Mutating a nanobody against a UPF0033 domain-containing protein

The target, a UPF0033 domain-containing protein: MSQEQQMDETADRQLDITAETCPMTFVRTRLALDRMQPGEVLQVLMKGEEPRRNVPRTATEQGHTVLEMVELPEGLTRLRLRKGPA

The starting nanobody: QLQLVESGGGLVQAGGSMRLSCAASGSFHWDYQGWHRQAPGKQRELVAAIFYGTPQYDDSVKGRFTISRDNTKNTVYLQMNSLKVEDTAVYYCARWGFTQDKIEMYWGQGTQVTVSS

Co-folded model of the target and the binder:
């Protein structure tokens, strides 16, 4: 892990789902987005192949935008989502 | 205690159709109602879900499968058309409830779907 994670502090909310399994990976992401205003950014830290597939897909289907998805060491992924219009 | 009762699995020829049903007993918090599957040697994966009222589908089934619900019977359905051998798996019904900031996921026992060529 490097200083790049600290440089992403422009996210309005952060969520760690590395201990979750499907479907709680994308369920918890939706719950976090529901507490946010349109245009705000959620940063999601996740682990494994399932959330890399399901979290961005379900967020996009629900009207949100994937801004960034970066693979990190040890199977981790950092995802940034912009909350879409209500 | 809440229970999920699955039905509708079995053997079907490739290209055929099958409908799975999942009836729930008791009062559930219905924010998630979904179907997942696990093929031999693979991890369990999402097939289709109604999540906050919006249907969602895995790319591998989009256009062939349809999820729906009947609120009067507290039942969720998965209509599977144009079945392929790779759809062979155990299919699990899942629903979740929310109590005191705690998310509880409930799973059915699973029903085998076998698609023969």

All structures and outcomes here are model predictions, not experimental measurements. Residues are numbered sequentially along each chain, not by an antibody scheme.

The site is mostly helical. The target's Pro23, Met24, Phe26, Val27 and Leu31 form a hydrophobic patch, covered by all three binder CDRs and by framework residues His36, Leu46 and Trp107. Nearby, binder Asp58 forms salt bridges with target Arg53 and Arg57, and binder Lys62 pairs with target Glu61. Each mutant is built from and compared with the template, the best design so far.

1. Predicted binding after Y52F, Y57R and D58G is greatly reduced. In the template's CDR2, Tyr52 rests against target Arg30 and Leu31, while Tyr57 grazes target Arg57 and Glu61. The mutant cannot be placed reliably. Removing the salt-bridging Asp58 while adding a positive charge near the target's arginines is a plausible cause, though the lost hydroxyl at 52 may also matter.

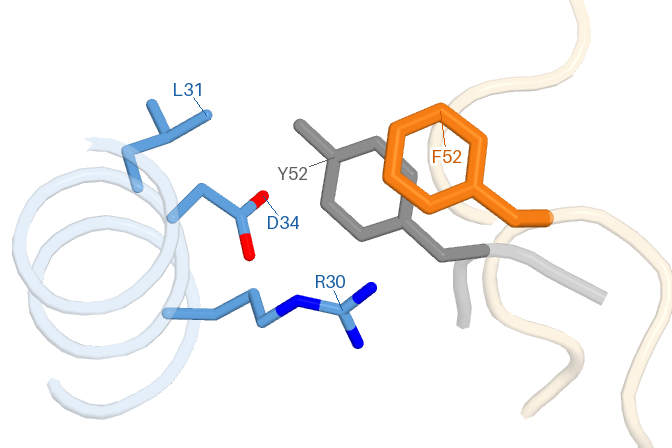
Y52F on the template's pose, with the old side chain gray, the new one orange and target Arg30, Leu31 and Asp34 blue. These views use one predicted model apiece and draw its polar contacts as dashes; the text follows the consensus of the predictions, so the two can differ.

2. Should the binder carry Y52R and I103V, its affinity is expected to fall sharply. Ile103 in CDR3 contacts target Met24 and Leu31, and valine is one carbon smaller. Arginine at 52 replaces an aromatic ring beside target Arg30 and may be repelled, but there is no dependable pose to confirm this.

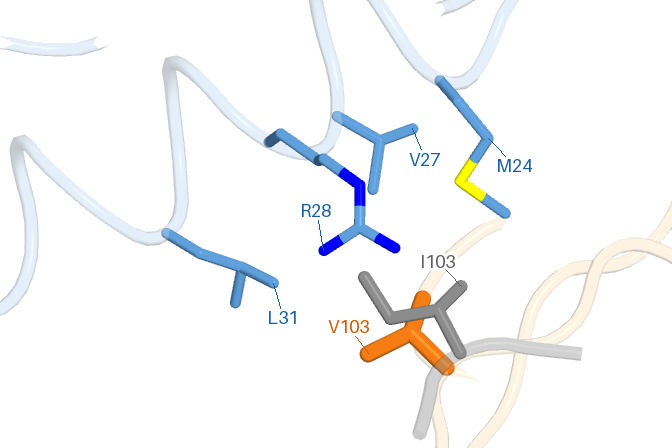
I103V on the template's pose, near target Met24, Val27, Arg28 and Leu31.

3. The Y52N, Y57G mutant falls far short of the template in predicted binding, and its placement is uncertain. Asparagine offers target Arg30 and Leu31 less packing surface than tyrosine does, and glycine may loosen the CDR2 backbone.

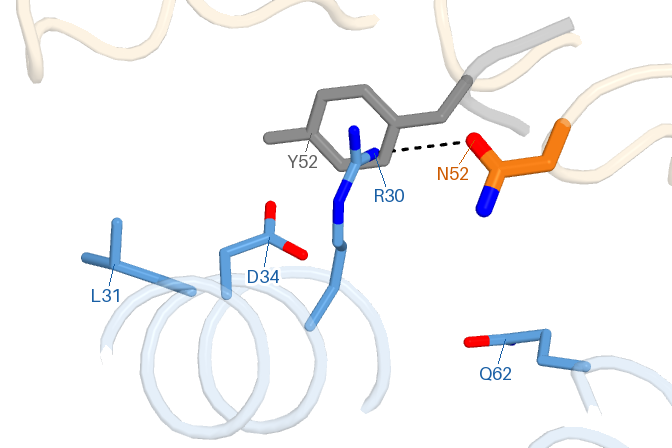
Y52N with target Arg30, Leu31, Asp34 and Gln62.

4. Compared with the template, the binder carrying Y32V, Y52R and W96F shows a loss of predicted affinity. Tyr32 in CDR1 covers target Pro23, Phe26 and Val27, and Trp96 in CDR3 covers Val27 and Leu31. Smaller side chains probably leave gaps there. No clear pose emerges, and the contacts do not explain why this loss is milder than that of mutant 2, which shares Y52R.

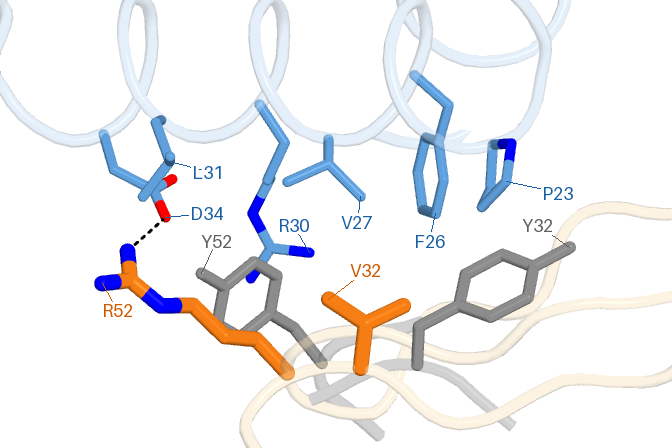
Y52R and Y32V with target Pro23, Phe26, Val27, Arg30 and Leu31.

5. The Y32W, Y57D mutant is predicted to bind far less tightly than the template. Its contacts are unresolved. Tryptophan may be too bulky for the space Tyr32 fills against target Pro23 and Phe26, while aspartate brings a negative charge near target Glu61.

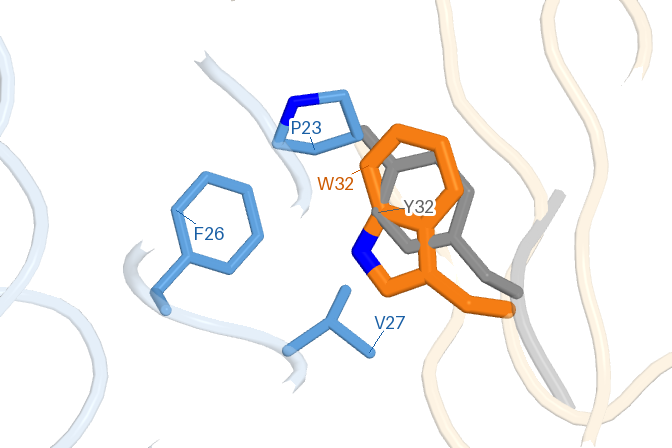
Y32W on the template's pose, beside target Pro23, Phe26 and Val27.

6. For F51A, Y52R and I103V, the computed verdict is strongly detrimental, so the starting design remains the template. Its Phe51 lies across target Phe26, Val27 and Arg30. Removing the neighbouring rings at 51 and 52 likely strips away much of CDR2's packing, and no convincing complex results.

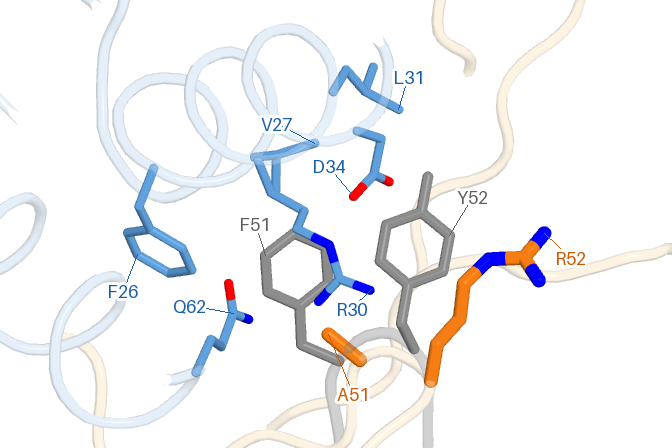
F51A and Y52R on the template's pose, facing target Phe26, Val27, Arg30 and Leu31.

7. Predicted binding after F98W and I103V is improved. Neither phenylalanine nor tryptophan at 98 makes a lasting target contact, and Val103 only brushes target Met24, where isoleucine engaged both Met24 and Leu31. These contacts do not explain the gain, but the result suggests that I103V was not the main problem in mutants 2 and 6. Both mutations pass into the template.

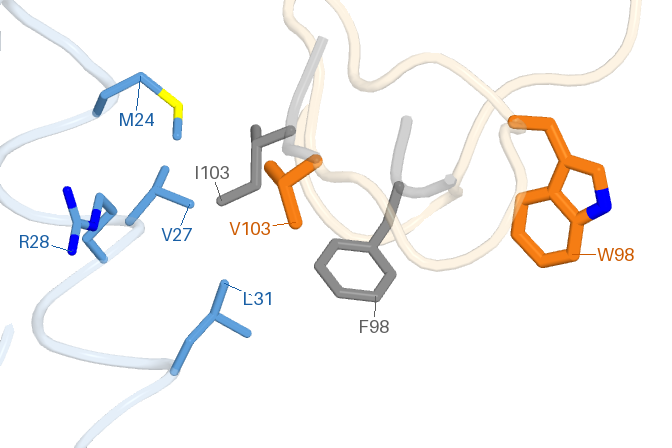
I103V and F98W with target Met24, Val27, Arg28 and Leu31.

8. With V103L and M105D, affinity is expected to drop steeply. The template's Met105 sits against target Pro23 and Met24. The mutant has no trustworthy pose, but burying a carboxylate on this nonpolar surface would be costly, making aspartate a likelier cause than the conservative change at 103.

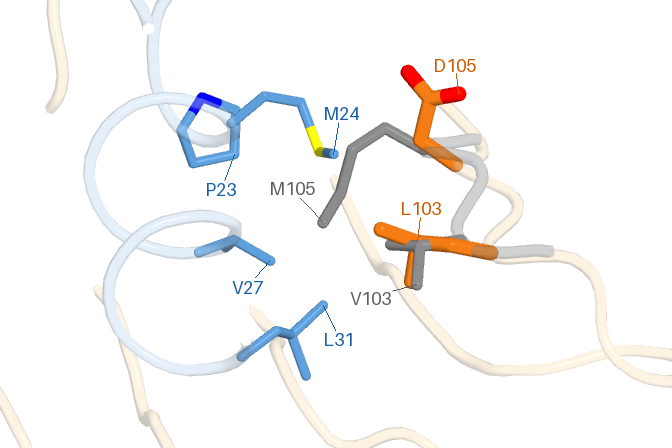
V103L and M105D on the template's pose, near target Pro23, Met24, Val27 and Leu31.

9. The F51L, Y57F mutant underperforms the template by a wide margin in modelled binding. In the current template, Phe51 reaches target Thr58 and Gln62 as well as Phe26, Val27 and Arg30, whereas Tyr57 just skims target Arg57. Leucine is hydrophobic but may not match a flat ring's coverage. With the mutant's placement unsettled, the missing hydroxyl at 57 cannot be dismissed either.

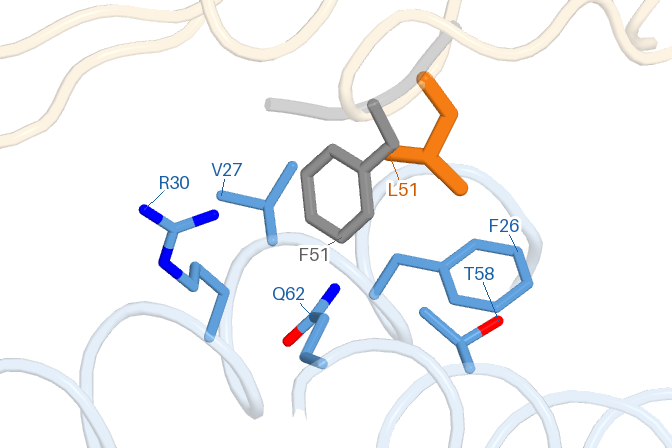
F51L among target Phe26, Val27, Arg30, Thr58 and Gln62.

10. Relative to the template, Y32R with Q56E brings a large loss of predicted affinity and no reliable pose. Arginine puts a charge where Tyr32 meets nonpolar target Pro23 and Phe26. The template's Gln56 hydrogen-bonds to target Thr58, and a glutamate side chain, though similar in shape, can normally only accept such bonds.

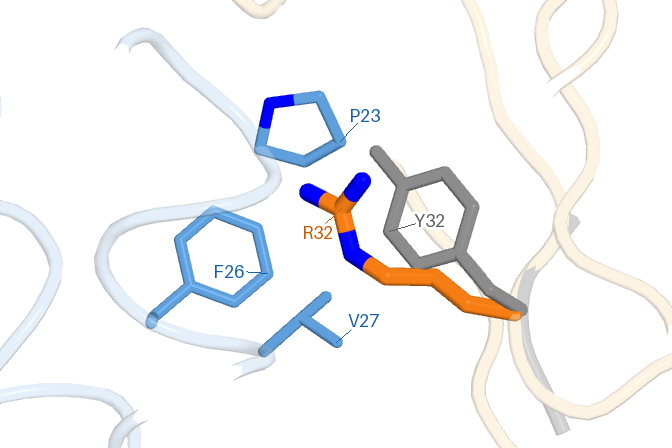
Y32R on the template's pose, beside target Pro23, Phe26 and Val27.

11. The F28I, Q56E mutant is modelled as binding much more weakly, with no well-defined position on the target. Binder Phe28 has no stable target contact, so suspicion falls on glutamate, which may disturb the bond to target Thr58 or be repelled by target Glu61. An effect of isoleucine on CDR1's shape remains possible.

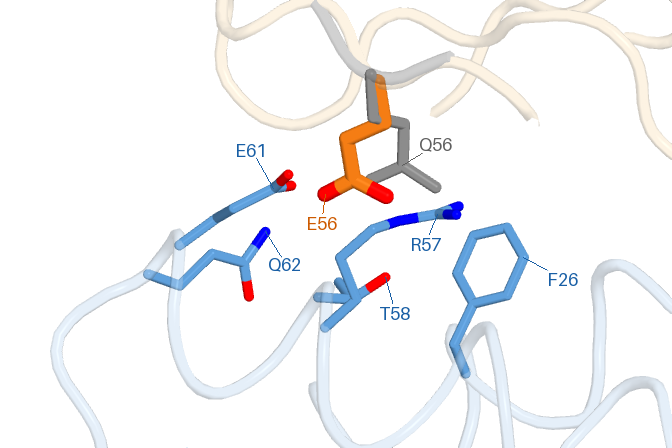
Q56E on the template's pose, near target Phe26, Arg57, Thr58, Glu61 and Gln62.

12. Y52E with Q56N is computed to be highly detrimental. Glutamate could in principle pair with target Arg30, which Tyr52 leans against, but no credible complex supports that. Asparagine keeps the amide at 56 yet may be too short to reach target Thr58.

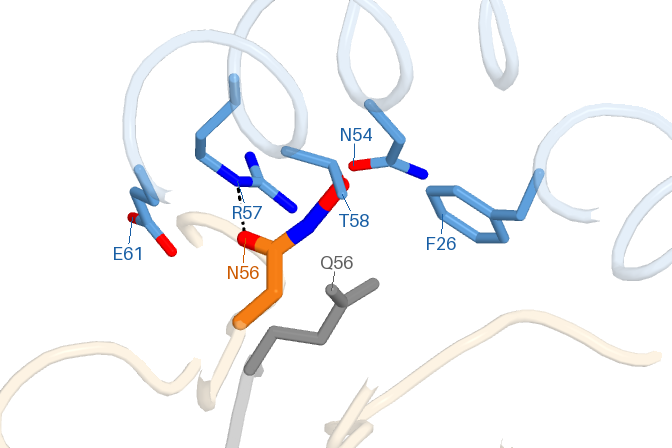
Q56N with target Phe26, Asn54, Arg57, Thr58 and Glu61.

13. After Y52R and Q56D, predicted binding is much reduced, and the new contacts cannot be assigned. Both the ring against target Arg30 and the amide bonded to target Thr58 are gone. Each replacement may also meet a like charge, target Arg30 for the arginine and Glu61 for the aspartate.

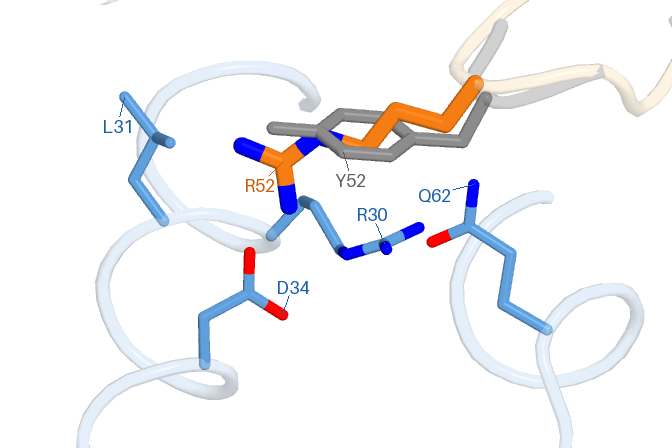
Y52R on the template's pose, facing target Arg30, Leu31, Asp34 and Gln62.

14. Should the binder carry Y52F and Y57N, its predicted affinity falls a long way. Phenylalanine retains the ring that meets target Arg30, and Tyr57 has only a glancing contact with target Arg57, so the old contacts explain little and no firm new ones are available. The hydroxyl at 52 may matter, or the ring at 57 may support CDR2.

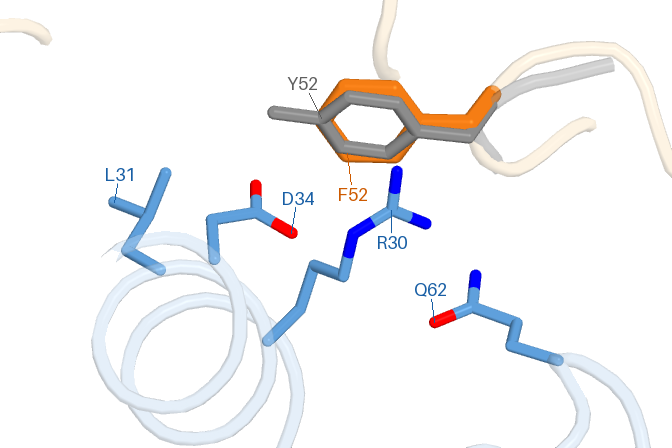
Y52F on the template's pose, near target Arg30, Leu31, Asp34 and Gln62.

15. The T54V, W98I, D101K mutant far outperforms the template in predicted binding. None of the replaced residues holds a steady target contact. Now Ile98 packs against target Leu31, Val54 lightly touches target Glu61 and Gln62, and Lys101 still has no regular partner. The backbone of binder Phe51 also gains a hydrogen bond to target Gln62. That bond and the added aliphatic packing plausibly help, though no single mutation can be credited. All three join the template.

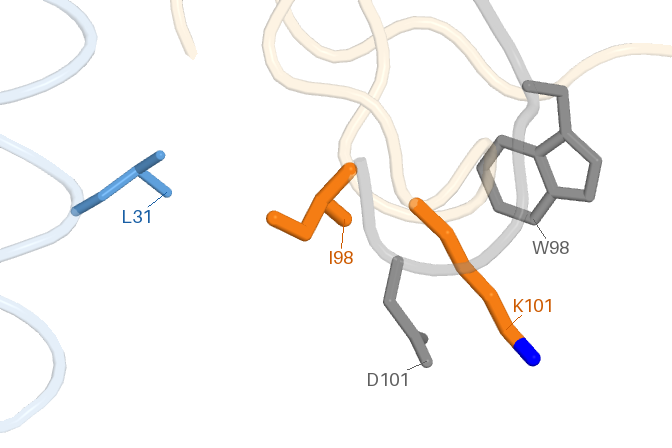
W98I and D101K with target Leu31, the old binder laid onto the new pose.

16. Against this template, the binder carrying Y32D, Y52H and V103A shows a heavy loss of computed affinity and cannot be positioned with confidence. The template's Val103 now nestles against target Met24 and Arg28, which alanine may not reach. Aspartate is a poor chemical match for target Pro23 and Phe26, and histidine offers target Arg30 a smaller ring.

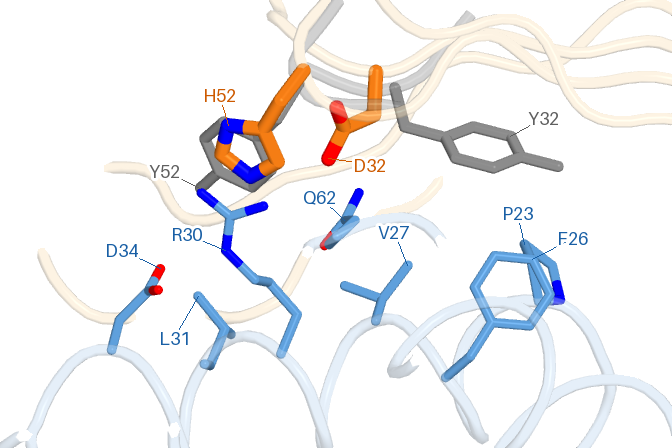
Y52H and Y32D on the template's pose, with target Pro23, Phe26, Val27, Arg30 and Leu31.

17. The Y52N, I98L mutant is predicted to bind far less tightly, and its pose is uncertain. As in mutant 3, asparagine removes the ring beside target Arg30, which seems the likelier cause. Leucine's different branching could also spoil the fit at target Leu31.

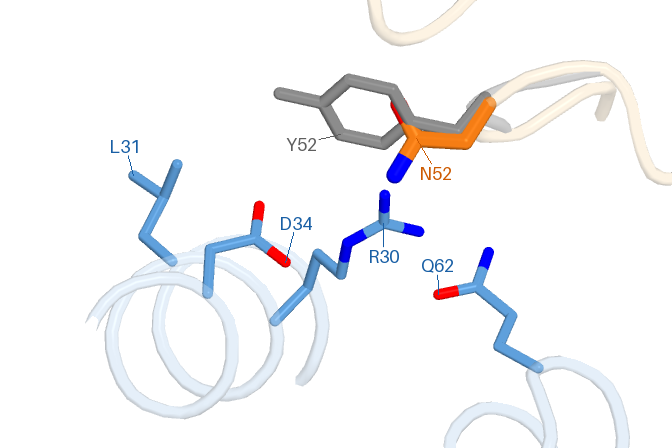
Y52N on the template's pose, beside target Arg30, Leu31, Asp34 and Gln62.

The best design is mutant 15, which differs from the start by T54V, F98I, D101K and I103V. Its interface is confidently modelled, and its predicted binding is far better than that of the starting nanobody.

Its sequence: QLQLVESGGGLVQAGGSMRLSCAASGSFHWDYQGWHRQAPGKQRELVAAIFYGVPQYDDSVKGRFTISRDNTKNTVYLQMNSLKVEDTAVYYCARWGITQKKVEMYWGQGTQVTVSS

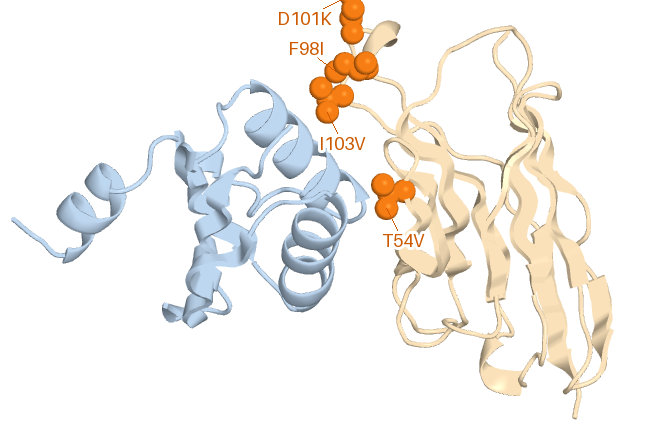
The final complex, with the target pale blue, the binder pale orange and the side chains that differ from the start as orange spheres.

Against this target, the predictions favor aromatic and nonpolar cover over the helical patch. Binder Tyr32, His36, Met105 and Trp107 surround target Pro23, binder Leu46 and Phe51 meet target Phe26, and binder Trp96 spans target Met24, Val27 and Leu31. In CDR2, they favor Phe51 and Tyr52 against target Arg30, Gln56 bonded to target Thr58, and Asp58 paired with target Arg53. Branched hydrophobic residues suit the margins, with Ile98 on target Leu31 and Val103 on target Met24 and Arg28, accompanied by Val54 and Lys101.

The predictions disfavor charges on the hydrophobic patch at binder positions 32 and 105, and every tested replacement of Tyr32, Phe51, Tyr52, Gln56, Tyr57 or Asp58, even conservative ones. Because those mutations always come in combinations, the case for keeping any one residue remains an inference.